The site on this BFN domain-containing protein from a Candidatus Rokubacteria bacterium is made mostly of β-strands, where small and branched nonpolar side chains lie beside acidic and basic ones. A binder has to cover the nonpolar surface while accommodating both kinds of charge.

Target sequence: MDAPVSSKAAPAKMVHFLADLLTELRVPGTLVAVEVEDASYRVTLALAERGLAVYPLSAWDVSRSLRGDPAAREALGRTLARLVAGTAG

Starting nanobody (VHH): QVQLVESGGGLVQPGGSLRLSCVASGFSDSNYVDNWFRQAPGKEREFVAGVLSRGRIYYYADSVKGRFTVSRDDAKNTVYLQMNSLKPEDTGVYYCKRGYTNRWDHLWGQGTQVTVSS

Predicted complex (target, then binder):
């Protein structure tokens, strides 16, 4: 039973921003894809010991981080760290 | 609720091919990731290949690129690993894992043995 897929590849500028952010925050793994679906960015990482994993990020949090809001950037970093640690299990 | 069952393993000569299947039984969401891992005796489990449920995003470990292909048949809720040009170092138990981001429901299969030997 498949639902239709309605996500689209994110704009190149957003992919670049997220790649830089992940590097700066020392999030492990390789960025494989960024997709947009509704109010979320779906970030796909390849993690050396955990494989391919998808992390949903709020478009609101990403947008504020892109605009330079340091609290949003910190919150996004904490969210990513928690998500990656959760898939470690 | 959901189970993953691997099959298709066996004994094969170097240079040979095998096709592994991982069938998910039970309810299936449309938004998941399937990964193949393998574990040789005395070694840590290592990533082999992965694919998103929505079909077009794939990733392969460097050691298998060009030799292995992951695919899926969504109607059968099955993910496949086509393994070509097999080498003795590909020997191990192969596991499929299905998961969702930040959720409890990372599921593992029981594994299927692949042995590449003369």
């Amino acid at each position: 039973m498949d639902a239709p897929v309605s996500s689209k590849a994110a704009p190149a500028k957003m992919v670049h921003f997220l790649a830089d952010l992940l590097t700066e925050l020392r999030v492990p793994g390789t960025l494989v894809a960024v997709e947009v679906e509704d109010a979320s960015y779906r970030v796909t990482l390849a993690l050396a010991e955990r494989g391919l994993a998808v992390y949903p990020l709020s478009a609101w949090d990403v947008s504020r981080s892109l605009r330079g809001d340091p609290a949003a950037r910190e919150a996004l970093g904490r969210t990513l760290a928690r998500l990656v640690a959760g898939t470690a299990g | 609720q959901v189970q993953l069952v691997e099959s298709g393993g066996g004994l094969v000569q170097p240079g040979g091919s095998l096709r592994l299947s991982c069938v998910a039984s039970g309810f299936s969401d449309s938004n998941y990731v399937d990964n193949w891992f393998r574990q040789a005796p005395g070694k840590e489990r290592e990533f082999v290949a992965g694919v998103l449920s929505r079909g077009r995003i794939y990733y392969y470990a460097d050691s298998v690129k060009g030799r292995f292909t992951v695919s899926r048949d969504d109607a059968k809720n099955t993910v496949y690993l086509q393994m070509n040009s097999l080498k003795p170092e590909d020997t191990g138990v192969y596991y499929c894992k299905r998961g969702y981001t930040n959720r409890w429901d990372h599921l593992w299969g029981q594994g299927t043995q692949v042995t590449v030997s003369s």

Residues are numbered sequentially along each chain, without an antibody numbering scheme. The structures were modelled, and every statement about binding is a prediction drawn from them, not a measurement.

At the start, the binder's Val33, Leu52 and Thr101 lay against target Val54, and its Asn35 hydrogen-bonded to the backbone of target Leu52. Framework residues Phe37 and Phe47 covered target Arg50 and Gly51, while CDR2 reached from target Val32 to Glu37.

## Variant 1: Asn31Arg/Lys97Arg

Predicted affinity following Asn31Arg/Lys97Arg turned out about the same. In CDR1, Asn31 had only grazed target Arg42. Arg31 lay against that like charge and target Val5, and formed a salt bridge with target Glu37. The binder's Arg54 lost its own bridge to Glu37, so one ion pair seems to have replaced another. In CDR3, position 97 swapped a faint contact with target Arg50 for one with Gly89.

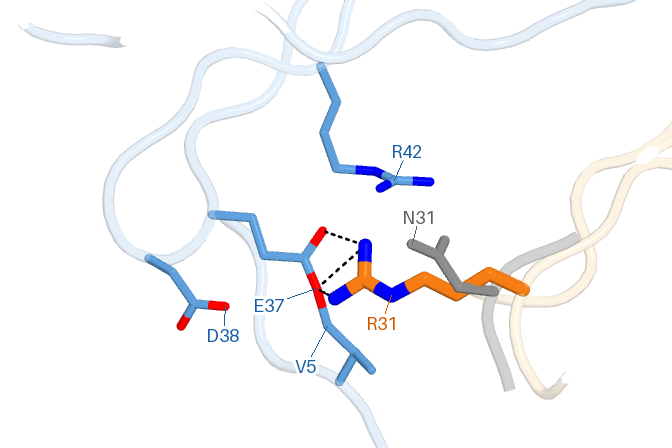
Asn31Arg near target Val5, Glu37, Asp38 and Arg42, with the old side chain gray, the new one orange and target residues blue. Only one of the repeated predictions is pictured each time, with dashes for its possible hydrogen bonds; the text follows the consensus of the predictions, so the two can differ.

## Variant 2: Thr101Val

The binder bearing Thr101Val was predicted to engage the target about as tightly as the starting design. Both of these similarly shaped CDR3 side chains rested on target Val54, suggesting that the hydroxyl mattered little.

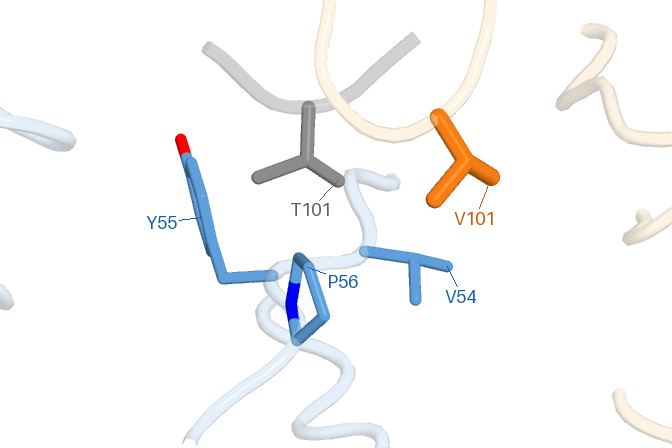
Thr101Val beside target Val54, Tyr55 and Pro56.

## Variant 3: Asn31Tyr/Thr101Val

Asn31Tyr/Thr101Val gave a binder predicted to be on par with the starting design. Tyr31 lay against target Arg42 without offering an opposite charge, and Val101 again met target Val54. The binder's Trp104 gained contact with target Leu83, while its Leu52 left target Leu52.

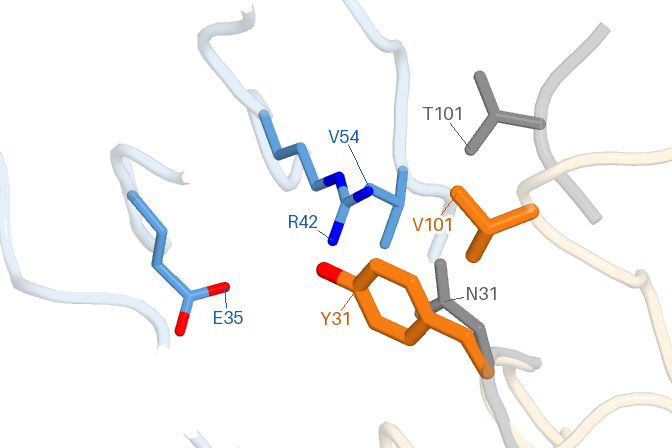
Asn31Tyr/Thr101Val with target Glu35, Arg42 and Val54, the old binder laid onto the new pose.

## Variant 4: His106Tyr

Once His106Tyr was introduced, the modelled interaction stayed much as it was. Neither ring at this CDR3 position made lasting contact with the target.

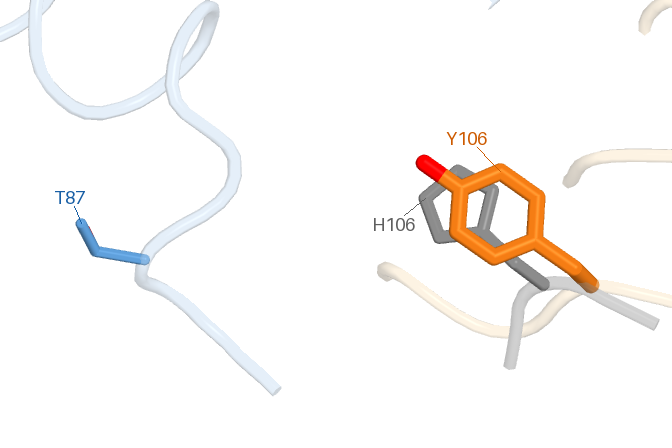
His106Tyr with target Thr87.

## Variant 5: Ile57Glu

With Ile57Glu, the predicted interaction suffered. Ile57, in CDR2, had rested on target Ala33 and Glu35. The variant could not be placed reliably, so its contacts are unknown. Plausibly, the carboxylate both gave up nonpolar contact and repelled Glu35.

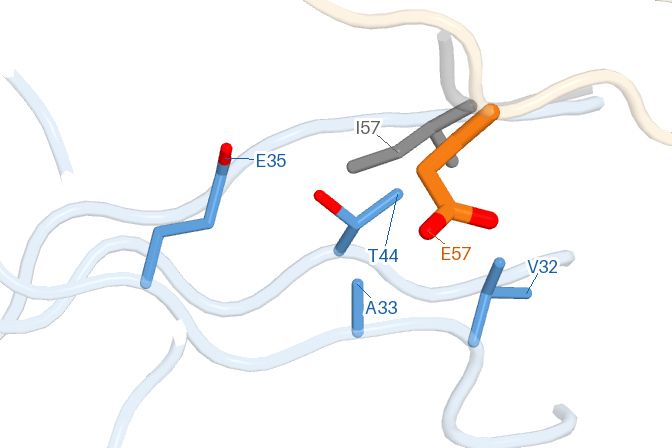
Ile57Glu laid onto the earlier design's pose, near target Val32, Ala33, Glu35 and Thr44.

## Variant 6: Asn31Asp

For the Asn31Asp variant, the computed strength of binding grew. Where asparagine had only brushed target Arg42, aspartate formed a salt bridge with it. Charge complementarity is the likely reason, since the variants with arginine or tyrosine here had reached Arg42 without benefit. The binder's Asn102 and Trp104 also picked up target Pro56 and Gly86, respectively. This became the best design so far, and Asp31 was carried forward.

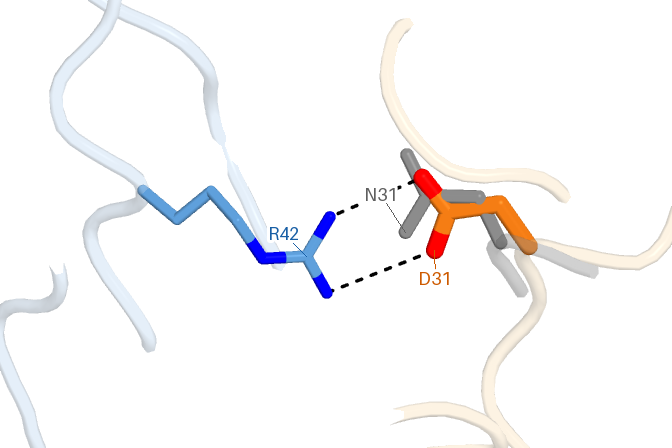
Asn31Asp beside target Arg42.

## Variant 7: His106Tyr

Predicted affinity following His106Tyr, now alongside Asp31, was essentially unchanged. The histidine's slight contact with target Arg50 disappeared. So did the hydrogen bond from binder Lys97 to the Arg50 backbone and the contact of binder Asn102 with target Pro56, at no evident cost.

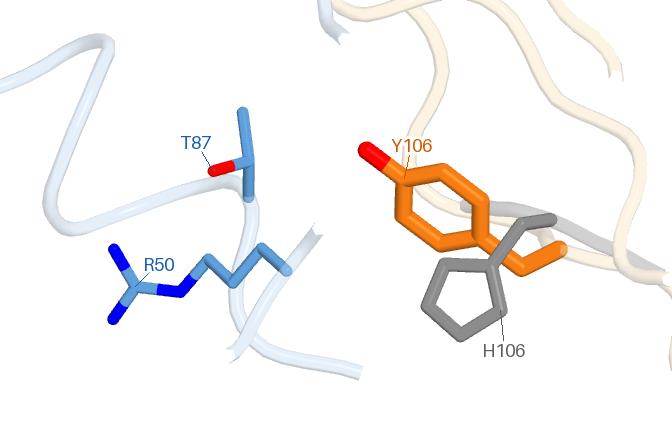
His106Tyr with target Arg50 and Thr87.

## Variant 8: Ser28Thr

The binder bearing Ser28Thr was expected to hold the target about as tightly as the best design so far. This CDR1 position had no persistent target contact with or without the extra methyl group.

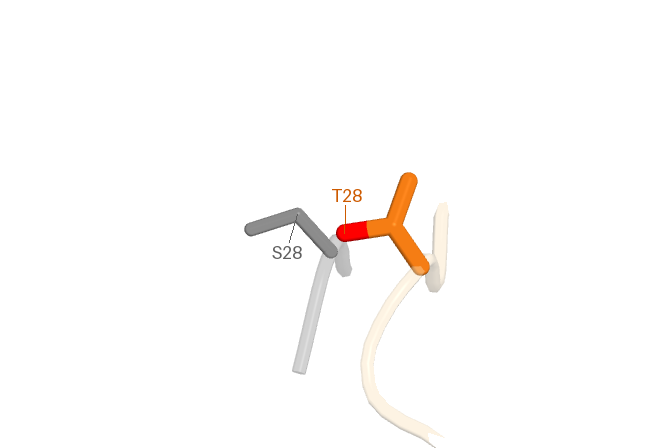
Ser28Thr, with no target residue close enough to be drawn.

## Variant 9: Ser53Leu/Arg54Lys

Ser53Leu/Arg54Lys gave what was predicted to be a poorer binder than the best design so far. Position 53 stayed off the target. Lys54 kept the salt bridge to target Glu37 and no longer sat close to the like charge of target Arg42. However, the binder's Leu52 and Tyr59 both lost target Leu52, and its Ile57 lost target Glu35. Looser packing along CDR2 may explain the decline, though neither mutation was tested alone.

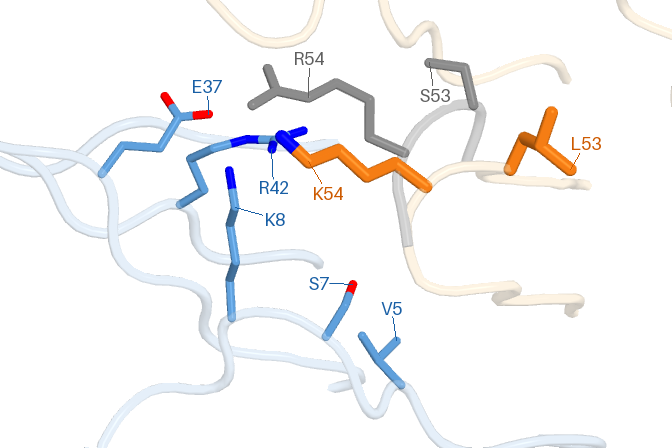
Ser53Leu/Arg54Lys near target Val5, Ser7, Lys8, Glu37 and Arg42.

## Variant 10: Arg56Gly/Trp104Gln

Once Arg56Gly/Trp104Gln was introduced, the modelled interaction strengthened. Position 56, in CDR2, made no steady target contact before or after. In CDR3, Trp104 had lain on target Gly86, whereas Gln104 only skimmed target Thr87. These contacts do not explain the gain, and it cannot be assigned to either mutation. Both joined Asp31 in the best design so far.

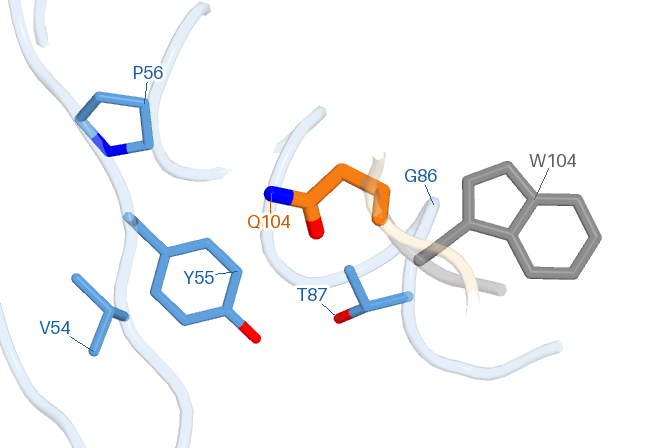
Trp104Gln near target Val54, Tyr55, Pro56, Gly86 and Thr87.

## Variant 11: His106Tyr

With His106Tyr on this new background, the predicted interaction was largely unaffected. Histidine had been out of steady contact, and tyrosine just reached target Arg50.

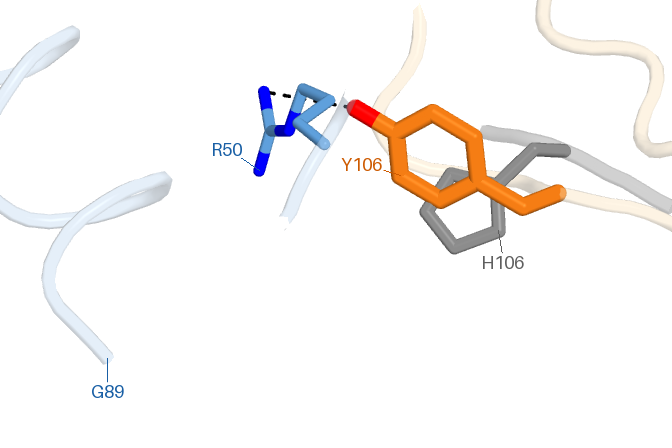
His106Tyr with target Arg50 and Gly89.

## Variant 12: Tyr32His

For the Tyr32His variant, the computed strength of binding held roughly level. Although it follows Asp31 in CDR1, position 32 did not consistently engage the target with either ring.

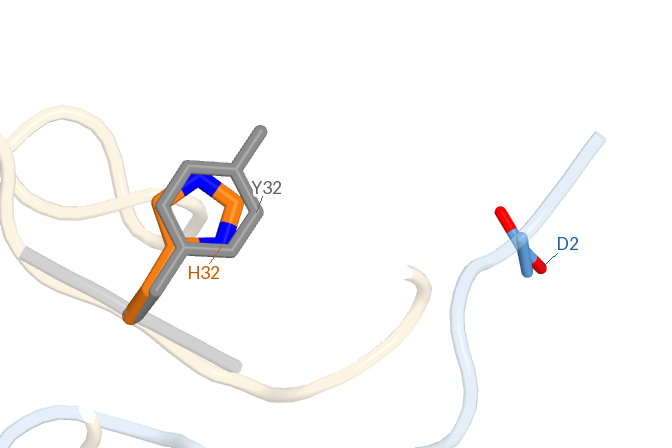
Tyr32His with target Asp2.

## Variant 13: Ser30His

Predicted affinity following Ser30His turned out about the same. On the other side of Asp31, the larger histidine found no stable partner on the target, just as serine had found none.

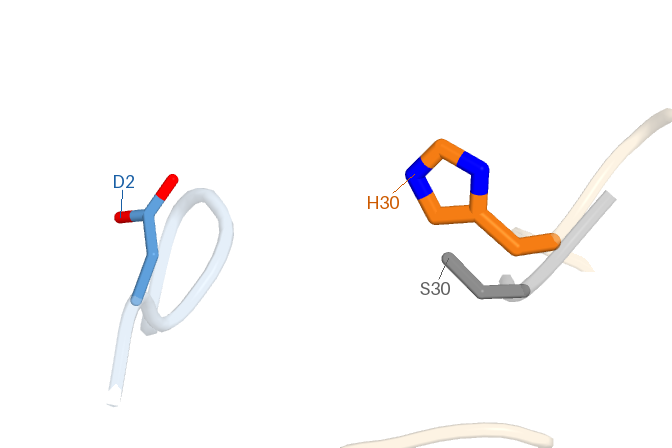
Ser30His with target Asp2.

## Variant 14: Phe27Tyr

The binder bearing Phe27Tyr was predicted to engage the target much as the best design so far did. This CDR1 ring lay outside the interface, and the added hydroxyl did not bring it in.

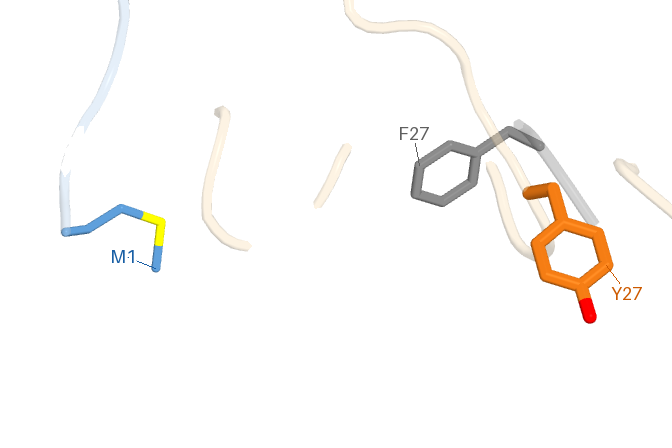
Phe27Tyr with target Met1.

## Variant 15: Gly99Phe

Gly99Phe gave a binder predicted to be better than the best design so far. Glycine at this CDR3 position had made no lasting contact, whereas the phenyl ring settled on target Ala53 and Val54, probably covering nonpolar strand surface that had been underused. The binder's Val33 also gained target Ala53, its Arg54 came to rest against target Arg42, and its Tyr59 formed a hydrogen bond to target Thr30. Phe99 was carried forward.

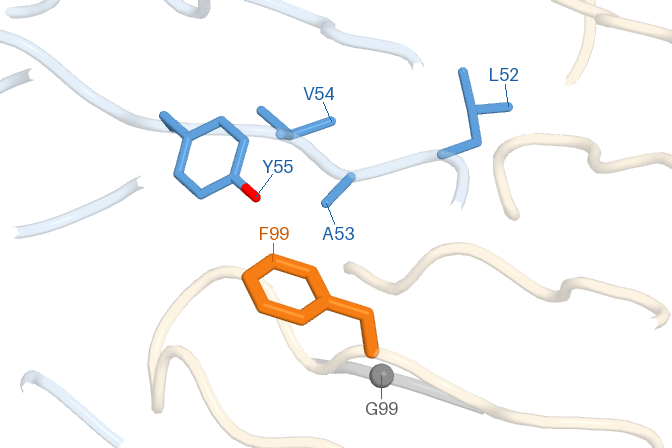
Gly99Phe beside target Leu52, Ala53, Val54 and Tyr55.

## Variant 16: Tyr59Lys

Once Tyr59Lys was introduced, the modelled interaction weakened. Tyr59, in CDR2, had spanned target Thr30, Val32, Ala46 and Leu52 and hydrogen-bonded to Thr30. Lysine kept only Ala46 and Leu52. A slim, charged chain appears to be a poor substitute for a broad ring on this largely nonpolar patch, and tyrosine was retained.

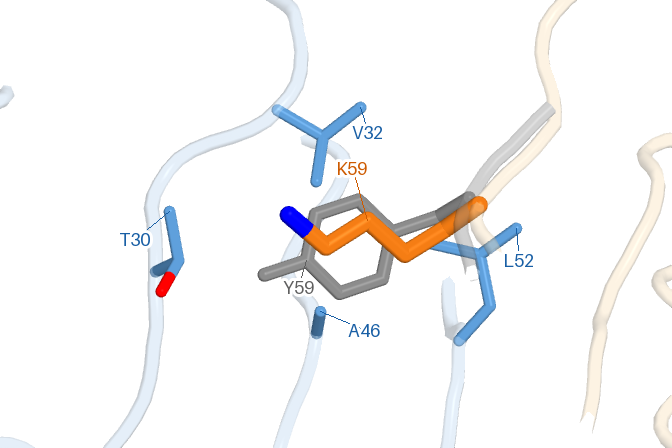
Tyr59Lys among target Thr30, Val32, Ala46 and Leu52.

## Variant 17: Arg103Thr

With Arg103Thr, the predicted interaction was about the same. Neither side chain at this CDR3 position held a target contact. The binder's Val33, Ile57 and Gln104 gained contacts with target Val54, Glu35 and Tyr55, respectively, without clear benefit, and the mutation was not kept.

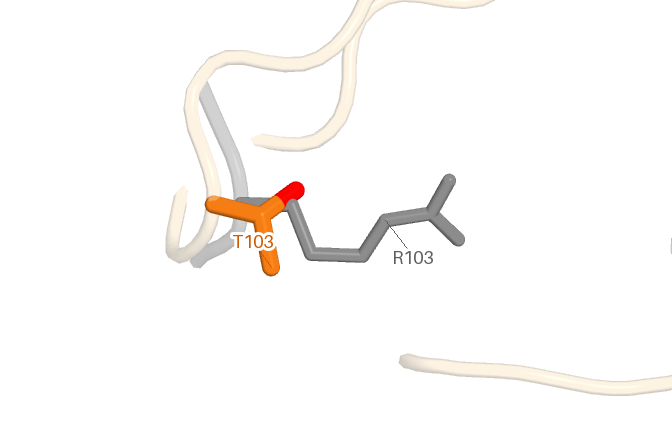
Arg103Thr, with no target residue close enough to be drawn.

## The best design overall

The best design was variant 15, carrying Asn31Asp/Arg56Gly/Gly99Phe/Trp104Gln. It was predicted to bind far better than the starting nanobody, with moderate confidence in the modelled interface.

Final sequence: QVQLVESGGGLVQPGGSLRLSCVASGFSDSDYVDNWFRQAPGKEREFVAGVLSRGGIYYYADSVKGRFTVSRDDAKNTVYLQMNSLKPEDTGVYYCKRFYTNRQDHLWGQGTQVTVSS

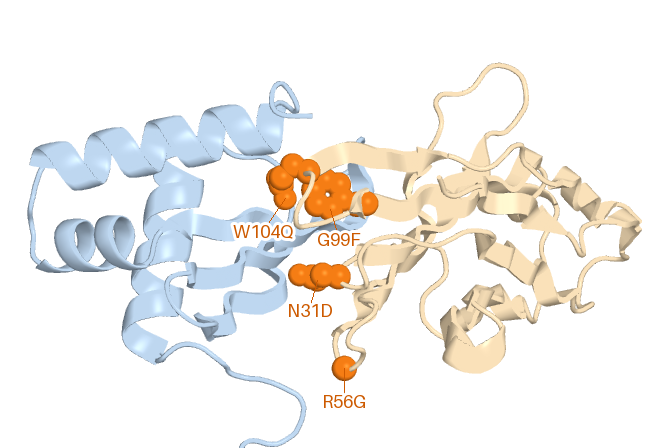
The whole final complex, with the target pale blue, the binder pale orange and the side chains that differ from the start shown as orange spheres.

## What this target wants

The predictions favored nonpolar cover for the target strand from Leu52 to Val54, supplied by the binder's Val33, Leu52, Phe99 and either threonine or valine at 101. They also favored tyrosine at binder position 59, across target Thr30, Val32, Ala46 and Leu52, and isoleucine at 57, over target Ala33. In the final model, framework Phe37 and Phe47 covered the turn from target Glu49 to Gly51, and binder Asn35, Lys97 and Gln104 hydrogen-bonded to the target backbone at Leu52, Arg50 and Val54, respectively.

At the charged edge, the favored arrangement was an acid at binder position 31 facing target Arg42, with binder Arg54 paired to target Glu37. The predictions argued against glutamate at 57, lysine at 59 and the Ser53Leu/Arg54Lys combination. The substitutions tried at binder positions 27, 28, 30, 32, 103 and 106, which had little or no target contact, offered no predicted gain.